Substitutions in a minibinder against a GNAT family acetyltransferase

The surface this binder covers is a patch of helices and neighbouring loops on a GNAT family acetyltransferase from Eubacteriales, with both charged and nonpolar side chains. The 82-residue minibinder meets it with four strands and their connecting loops.

Target sequence: MQKNGQEEKNMEFREERGLNRADEEDRAVSLLCRRGLLAHVDMIEAVRRKNAQILYACEDGVMIYETDSRTCMIAADNLEPCRNILKKNTYHQFAVHNRELAEEIQKEYHFSTSVATSQAAWMKEEPPAFDDSGIIRLKPEHAKEVCSHYTTMEDPGEYVEELISRGQMWGMFQNGNLAGFVGEHLEGSMGLLEVVPEYRRQGIGFRLEAYLIRRFVEQGRIPFCQIIEGNDESMNLQKKLGMEVAAPPTWWLFD

Starting binder: GFDFVVFPSNPAVLVREDYLFVFMENEMRRVRLSEEDERRMRRFIRNPRRNRDALIDLLERLLRDDRDFADRFARQIRRDLR

This is the structural model for those sequences.
């Protein structure tokens, strides 16, 4: 039994891990910027929020595990650097910044779902101007009504309740009625945007997302969202807001 | 040409279109650049050691609205580019 050698490596790794963790995070951000800031803002902001385990970071790729959403995020030229990681661990959700890699992972894991998204981000220094009257942070009592209007996800109840408990959902109320809502997904993107049908075509969606953009900017973050392929309504809203849209898609893989 | 530089201790400067992004220790600042400042920044980050003083002076000016961050960044870059 080689206990002394392993313990020395473990202590050396723990001490260097404290210093190397900060350097490793900065290196990962710098490598992702080299690959394209706009296209990789999801991974960059996950690292900056300290919600990412850096699985590897080198010139040919960056792989992180986003701990709140439990998502493995990959921006890489090929899977060779991370094959051992993928063999040693089971991941249940991926966000992959390369079509070929996404197809390879989907085959290996047998995921039933692959969704292409377009990354969009607020790249400006100043937040948008908007009227934030009537926007409040949602409370647990609002979860049922939110779920009745949020159809993007099947059976969203537990997810919505978790986001509300984290303080990551906001709603606009008019005359005591919920007119619309918006949230921050666990991976840090803006989403869950919905306007109740009776309140549509009054700019409520714009105001809700502009509010969240301002919150992110004031926190020193880059606001971002991921637009599901074919969602023209969301794409038009992001462009109207002044978000910039990345050319390459990101593929989400899950069951 | 060059649109970014990573310094030895891993802070990064990125010019994307007419915006400067500066990353250090999980902090980020963004500044809109004039056409002239964009050309100067792209030139300086191509050869940061050669342009050390000019690069640091420009960064300090561009980041002046956050003096504490600008000072910390300048100190780091001076160390990295000794």
């Amino acid at each position: 039994m080689q206990k002394n050698g392993q313990e020395e490596k473990n202590m050396e790794f723990r001490e260097e891990r404290g210093l190397n963790r900060a350097d490793e995070e900065d290196r990962a951000v710098s490598l992702l910027c080299r690959r394209g800031l706009l296209a990789h803002v999801d991974m960059i902001e996950a690292v900056r929020r300290k919600n990412a385990q850096i699985l590897y970071a080198c010139e040919d790729g960056v792989m992180i595990y986003e701990t709140d959403s439990r998502t493995c995020m990959i921006a890489a030229d090929n899977l060779e650097p991370c094959r051992n990681i993928l063999k040693k661990n089971t991941y249940h959700q991926f966000a992959v910044h390369n079509r070929e890699l996404a197809e390879e992972i989907q085959k290996e894991y047998h995921f039933s779902t692959s969704v292409a998204t377009s990354q969009a981000a607020w790249m400006k220094e100043e937040p948008p101007a908007f009227d934030d009257s009537g926007i409040i942070r949602l409370k647990p009592e609002h979860a049922k009504e939110v779920c009745s209007h949020y159809t993007t996800m099947e059976d969203p109840g537990e997810y919505v309740e978790e986001l509300i408990s984290r303080g990551q959902m906001w709603g606009m109320f008019q005359n005591g009625n919920l007119a619309g809502f918006v949230g921050e997904h666990l991976e840090g993107s803006m989403g869950l945007l919905e306007v109740v049908p009776e309140y549509r075509r009054q700019g409520i969606g714009f105001r809700l997302e502009a509010y969240l953009i301002r919150r992110f900017v004031e926190q020193g973050r880059i606001p971002f969202c991921q637009i599901i392929e074919g969602n023209d309504e969301s794409m038009n809203l992001q462009k109207k807001l002044g978000m910039e849209v990345a050319a390459p898609p990101t593929w989400w893989l899950f069951d | 040409g060059f649109d970014f530089v990573v310094f030895p201790s891993n802070p990064a400067v990125l010019v994307r279109e007419d915006y400067l992004f500066v990353f250090m220790e999980n902090e980020m600042r963004r500044v809109r650049l004039s056409e002239e400042d964009e050309r100067r920044m792209r030139r300086f980050i191509r050869n940061p050691r050669r342009n050390r003083d000019a690069l640091i002076d420009l960064l300090e000016r561009l980041l002046r609205d956050d003096r504490d961050f600008a000072d910390r960044f300048a100190r780091q870059i001076r160390r990295d580019l000794r």

Every structure and outcome here comes from a computational prediction, and none has been confirmed by experiment. Each variant alters the working design, meaning the best binder so far.

1. The binder takes aspartate in place of Glu17 and tryptophan in place of Arg30. Glu17, in a loop, lies near the like charge of target Glu244. Arg30, on the fourth strand, hydrogen bonds to the target backbone at Trp122, Lys124 and Arg221. The result is a large predicted loss, with no reliable placement of the binder. Tryptophan probably cannot reproduce arginine's spread of hydrogen bonds, though this variant does not separate the two substitutions.

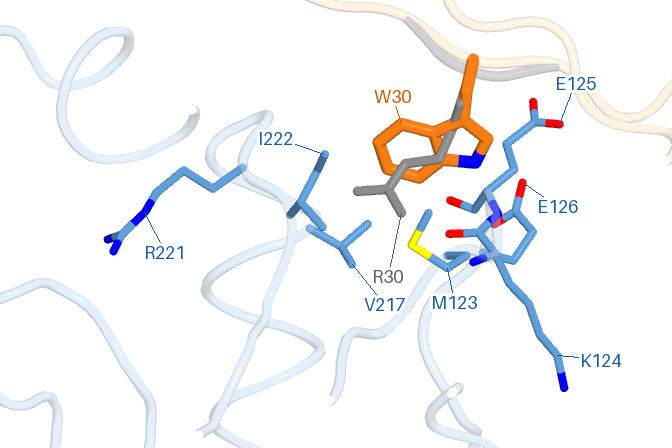
Tryptophan (orange) in place of Arg30 (gray), overlaid on the earlier pose, with target residues including Met123, Lys124, Glu125 and Arg221 in blue. The close-ups each come from a single predicted structure, whose polar contacts are dashed; the text counts only contacts that most of the models share.

2. Leucine goes in place of Phe23, a third-strand residue resting against target Val29, Cys33 and Arg48. The modelled interaction gets much weaker, and the binder's position becomes uncertain. Leucine is also nonpolar, so the site seems to need the ring's size or flat shape.

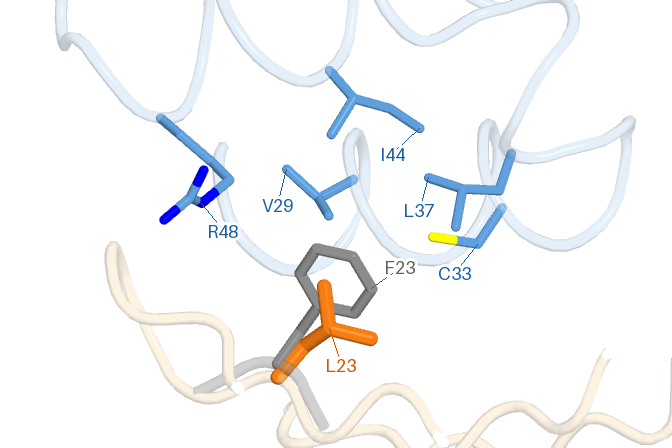
Leucine in place of Phe23, overlaid on the earlier pose beside target Val29, Cys33, Leu37, Ile44 and Arg48.

3. This variant has phenylalanine in place of Leu14, on the second strand, and glutamate in place of Met28, on the fourth. The old residues touch target Leu37 and Ile222, respectively. A large predicted loss follows, without a dependable model of the complex. Crowding by the ring or a charge against nonpolar Ile222 could each be responsible.

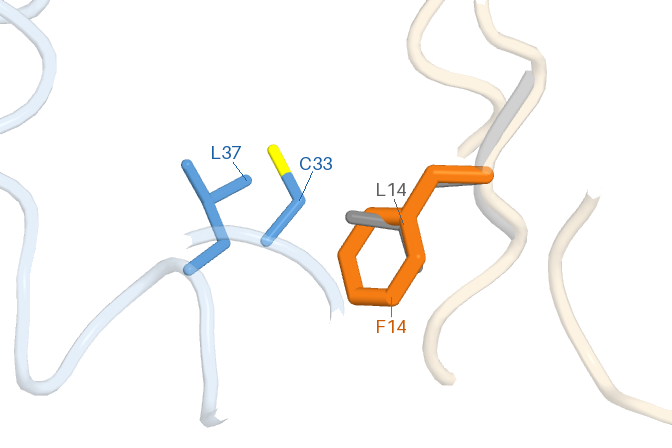
Phenylalanine in place of Leu14, overlaid on the earlier pose beside target Cys33 and Leu37.

4. Aspartate goes in place of both Arg16 and Glu17. Arg16, on the second strand, lies against target Leu38 and Met123 and forms a salt bridge with Glu244, the acid near binder Glu17. The modelled interaction is far weaker, and no clear docking emerges. Removing the bridge and facing Glu244 with two negative charges is a plausible cause.

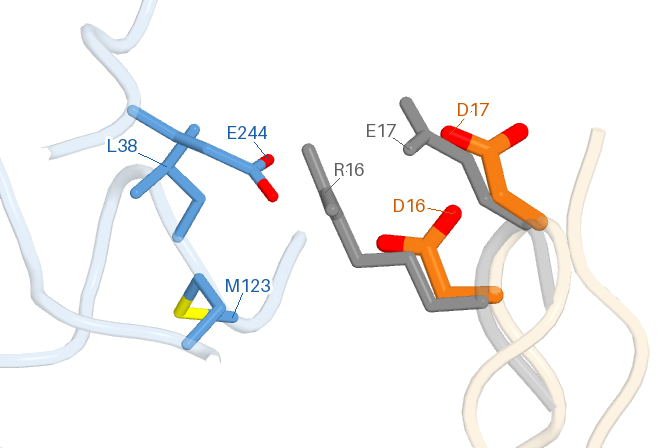
Aspartates in place of Arg16 and Glu17, overlaid on the earlier pose beside target Leu38, Met123 and Glu244.

5. The only substitution is leucine in place of Arg30, which bonds to the target backbone and also lies along target Met123, Lys124, Glu125 and Ile222. The predicted loss is large, leaving the binder without a trustworthy position. Leucine's side chain cannot donate hydrogen bonds, so here, as with tryptophan, arginine's long reach and polar tip are probably missed.

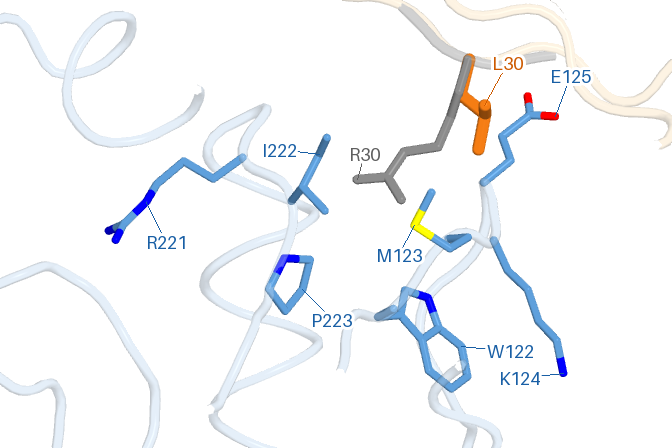
Leucine in place of Arg30, overlaid on the earlier pose beside target Trp122, Lys124, Arg221 and Ile222.

6. Isoleucine in place of Phe4 comes with arginine in place of Phe21. Phe4, on the first strand, touches target Arg34, while Phe21, on the third, covers target Leu37 and Met123. Together they make the modelled interaction much weaker, and the binder cannot be placed reliably. Burying a charge against nonpolar residues is the likelier problem, although neither change is tested alone.

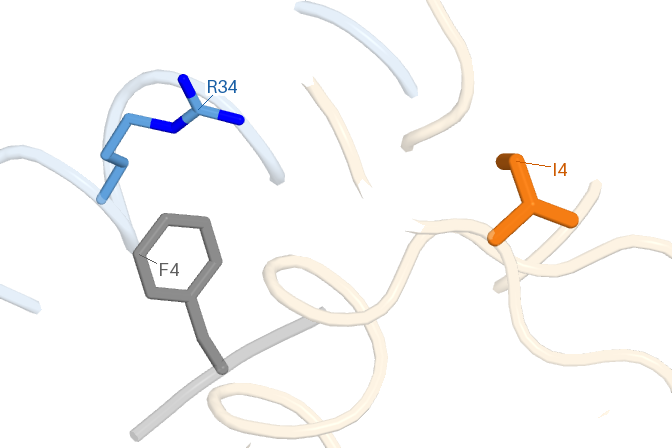
Isoleucine in place of Phe4, overlaid on the earlier pose beside target Arg34.

7. The working design, still the starting sequence, receives glycine in place of Asn26. This loop asparagine hydrogen bonds to target Glu25, rests on target Arg48 and bonds to it through its own backbone. The outcome is a predicted gain, and glycine is kept. Its backbone holds the Arg48 bond and adds one to target Asp26, while binder Tyr19 gains a hydrogen bond to the backbone of target Glu125. Glycine's flexibility may let the loop turn more comfortably, outweighing the lost Glu25 bond.

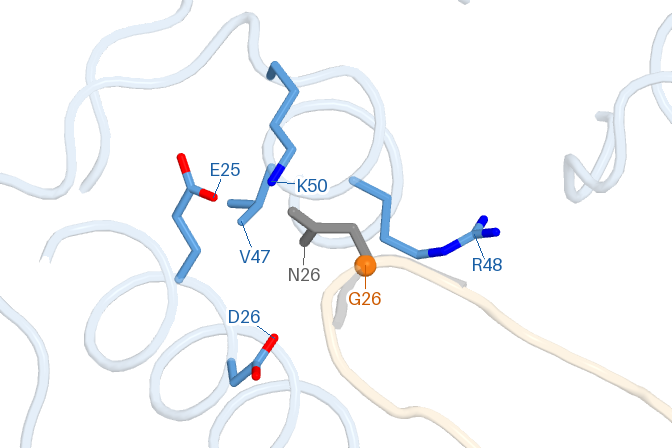
Glycine in place of Asn26, with target Glu25, Asp26 and Arg48.

8. Leucine goes in place of Phe73, which sits in the binder's third helix and makes no lasting contact with the target. The modelled interaction gets stronger, so leucine joins the working design. It has no steady target contact either, although binder Phe23 now reaches target Ile44. The contacts at the substituted position do not explain the gain.

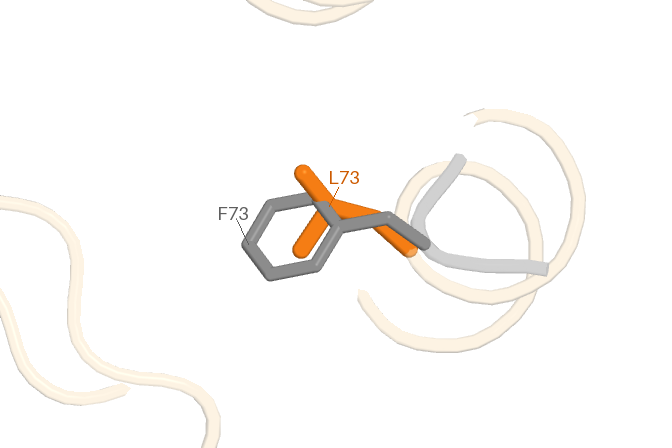
Leucine in place of Phe73, with no target residue near enough to draw.

9. Next is tyrosine in place of Arg16, the salt-bridge partner of target Glu244 and a neighbour of target Leu38 and Met123. The prediction is essentially unchanged, and arginine stays. Tyrosine lies against Met123 and Glu244, and binder Phe21 reaches target Ile222, but other contacts lapse, including the hydrogen bond from binder Tyr19. The new packing may roughly offset what is lost, suggesting that the salt bridge is replaceable.

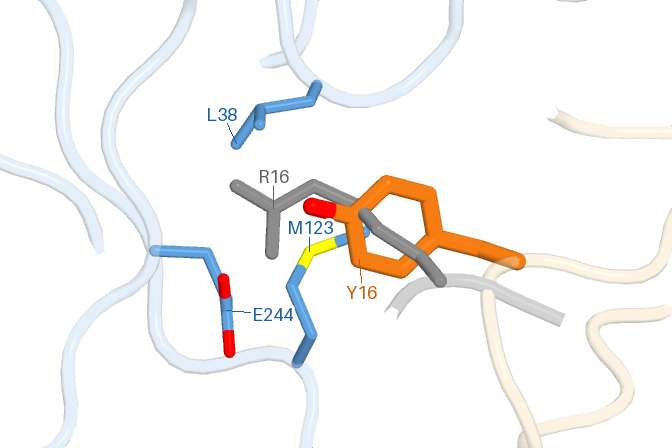
Tyrosine in place of Arg16, with target Leu38, Met123 and Glu244.

10. Glutamine goes in place of Ala12, a second-strand residue touching target Ser30. This brings a large predicted loss. Glutamine adds a hydrogen bond to Ser30, but binder Phe4 parts from target Cys33, and binder Val6 from Ser30. The longer side chain probably props the neighbouring strand away from the target helix, costing more than the bond repays.

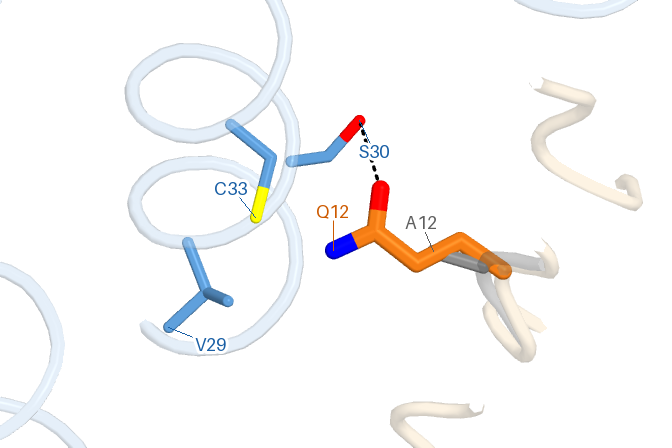
Glutamine in place of Ala12, with the old binder overlaid on the new pose beside target Val29, Ser30 and Cys33.

11. The first strand takes valine in place of Phe4, whose ring now touches target Ser30, Cys33 and Arg34. A predicted gain carries valine into the working design. It keeps only the Arg34 contact, but binder Val6 also reaches Arg34 and binder Ala12 meets Cys33, while binder Met28 leaves target Arg48. A smaller side chain may let the strands settle closer to the helix. That also points toward Arg21, more than the valine-like Ile4, as the trouble in variant 6.

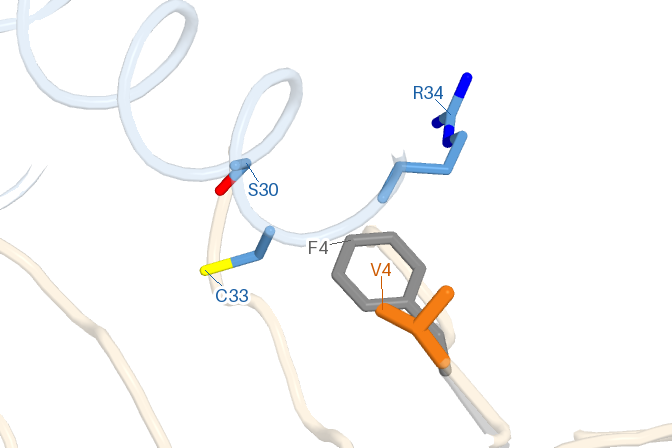
Valine in place of Phe4, with target Ser30, Cys33 and Arg34.

12. Tyrosine goes in place of the binder's Glu25, a loop residue that only grazes target Asp26. The modelled interaction gets weaker, and glutamate stays. Tyrosine rests on Asp26 and makes a backbone hydrogen bond to it, so the contacts offer no clear reason for the loss.

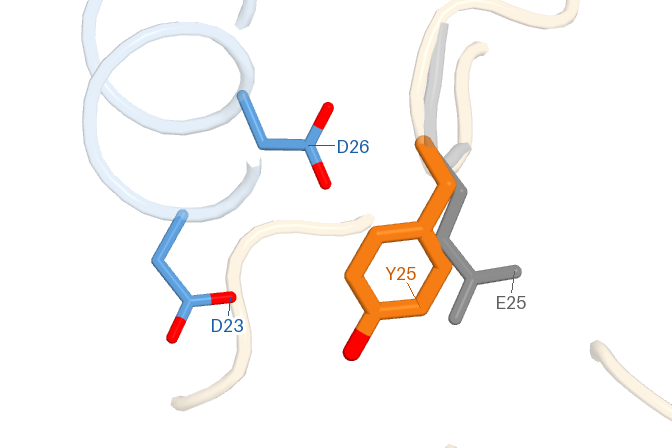
Tyrosine in place of binder Glu25, with target Asp23 and Asp26.

13. Glutamine in place of Phe2 is paired with tyrosine in place of Arg16. Phe2, on the first strand, lies against target Arg34 and Gly36, and Arg16 touches target Leu38 and bridges to Glu244. The pair gives a predicted gain, and both are kept. Gln2 hydrogen bonds to the target backbone at Cys33 and Leu37. Tyr16 contacts target Leu38 and Met123 and hydrogen bonds to Glu244. Binder Phe21 and Phe23 reach target Ile222, and the backbone of binder Arg32 bonds to target Glu125 as Tyr19 loses its bond there. Since tyrosine alone was neutral in an earlier design, the gain probably comes from glutamine or from the combination.

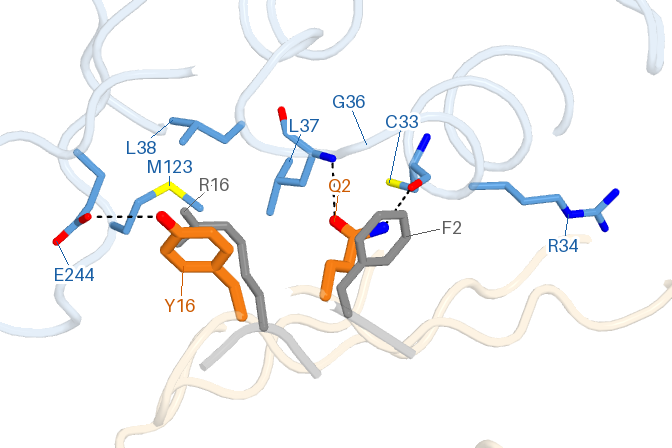
Glutamine in place of Phe2 and tyrosine in place of Arg16, with target Cys33, Arg34, Leu37, Leu38, Met123 and Glu244.

14. Aspartate alone goes in place of Glu17, the loop acid near target Glu244. The modelled interaction holds about level, and glutamate stays. The shorter side chain still leaves like charges close together. This suggests that the arginine substitutions drove the losses in variants 1 and 4, although the working design has since changed.

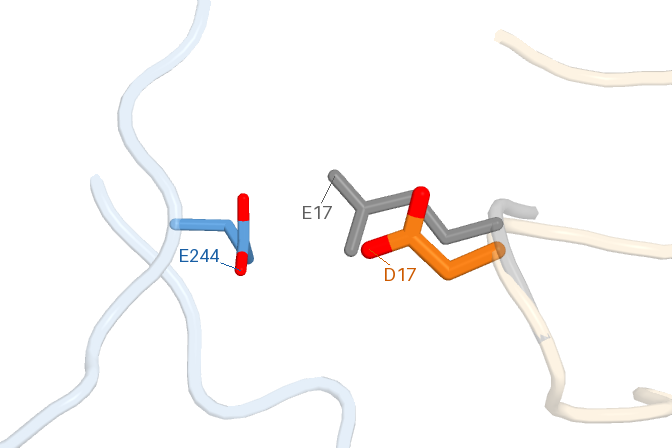
Aspartate in place of Glu17, with target Glu244.

15. Asparagine in place of Glu17 puts an uncharged side chain near target Glu244. There is no appreciable predicted change, so the working design stands. Asparagine only brushes Glu244, and binder Met28 regains contact with target Arg48. The repulsion here apparently costs little.

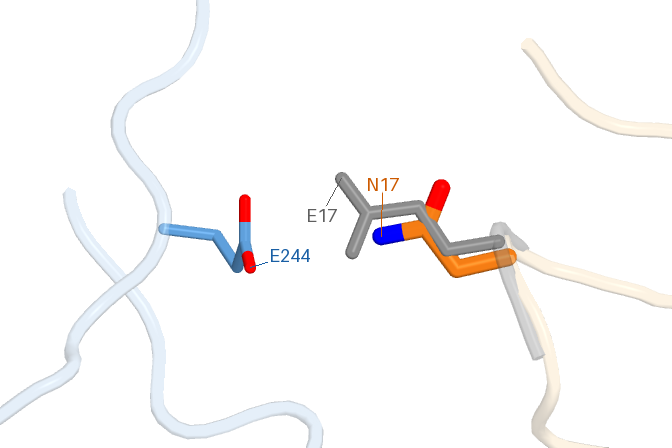
Asparagine in place of Glu17, with target Glu244.

The best design is variant 13, whose modelled interaction is far stronger than the starting binder's and whose interface is confidently predicted. It carries glutamine in place of Phe2, valine in place of Phe4, tyrosine in place of Arg16, glycine in place of Asn26 and leucine in place of Phe73.

Final binder: GQDVVVFPSNPAVLVYEDYLFVFMEGEMRRVRLSEEDERRMRRFIRNPRRNRDALIDLLERLLRDDRDFADRLARQIRRDLR

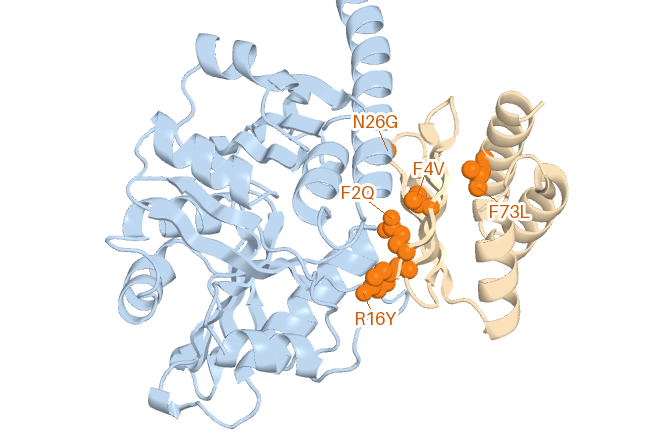
The whole final complex, with the target pale blue, the binder pale orange and side chains that differ from the start as orange spheres.

For this target, the predictions favor a nonpolar centre, with an aromatic ring at binder position 23 and Leu14, Phe21 and Met28 covering target Leu37, Met123 and Ile222. Around it, they favor hydrogen bonds to the target backbone, from Arg30 above all and probably from Gln2, here paired with Tyr16. Compact residues suit the side facing the target helices: valine at binder position 4, alanine at 12 and glycine at 26. Position 16 accepts arginine or tyrosine, and position 17 tolerates either acid or asparagine. The predictions argue against replacing Arg30, shrinking Phe23, enlarging Ala12 or putting tyrosine at 25. Less certainly, because those substitutions came in pairs, they also discourage an acid at 16 and charges in the nonpolar centre.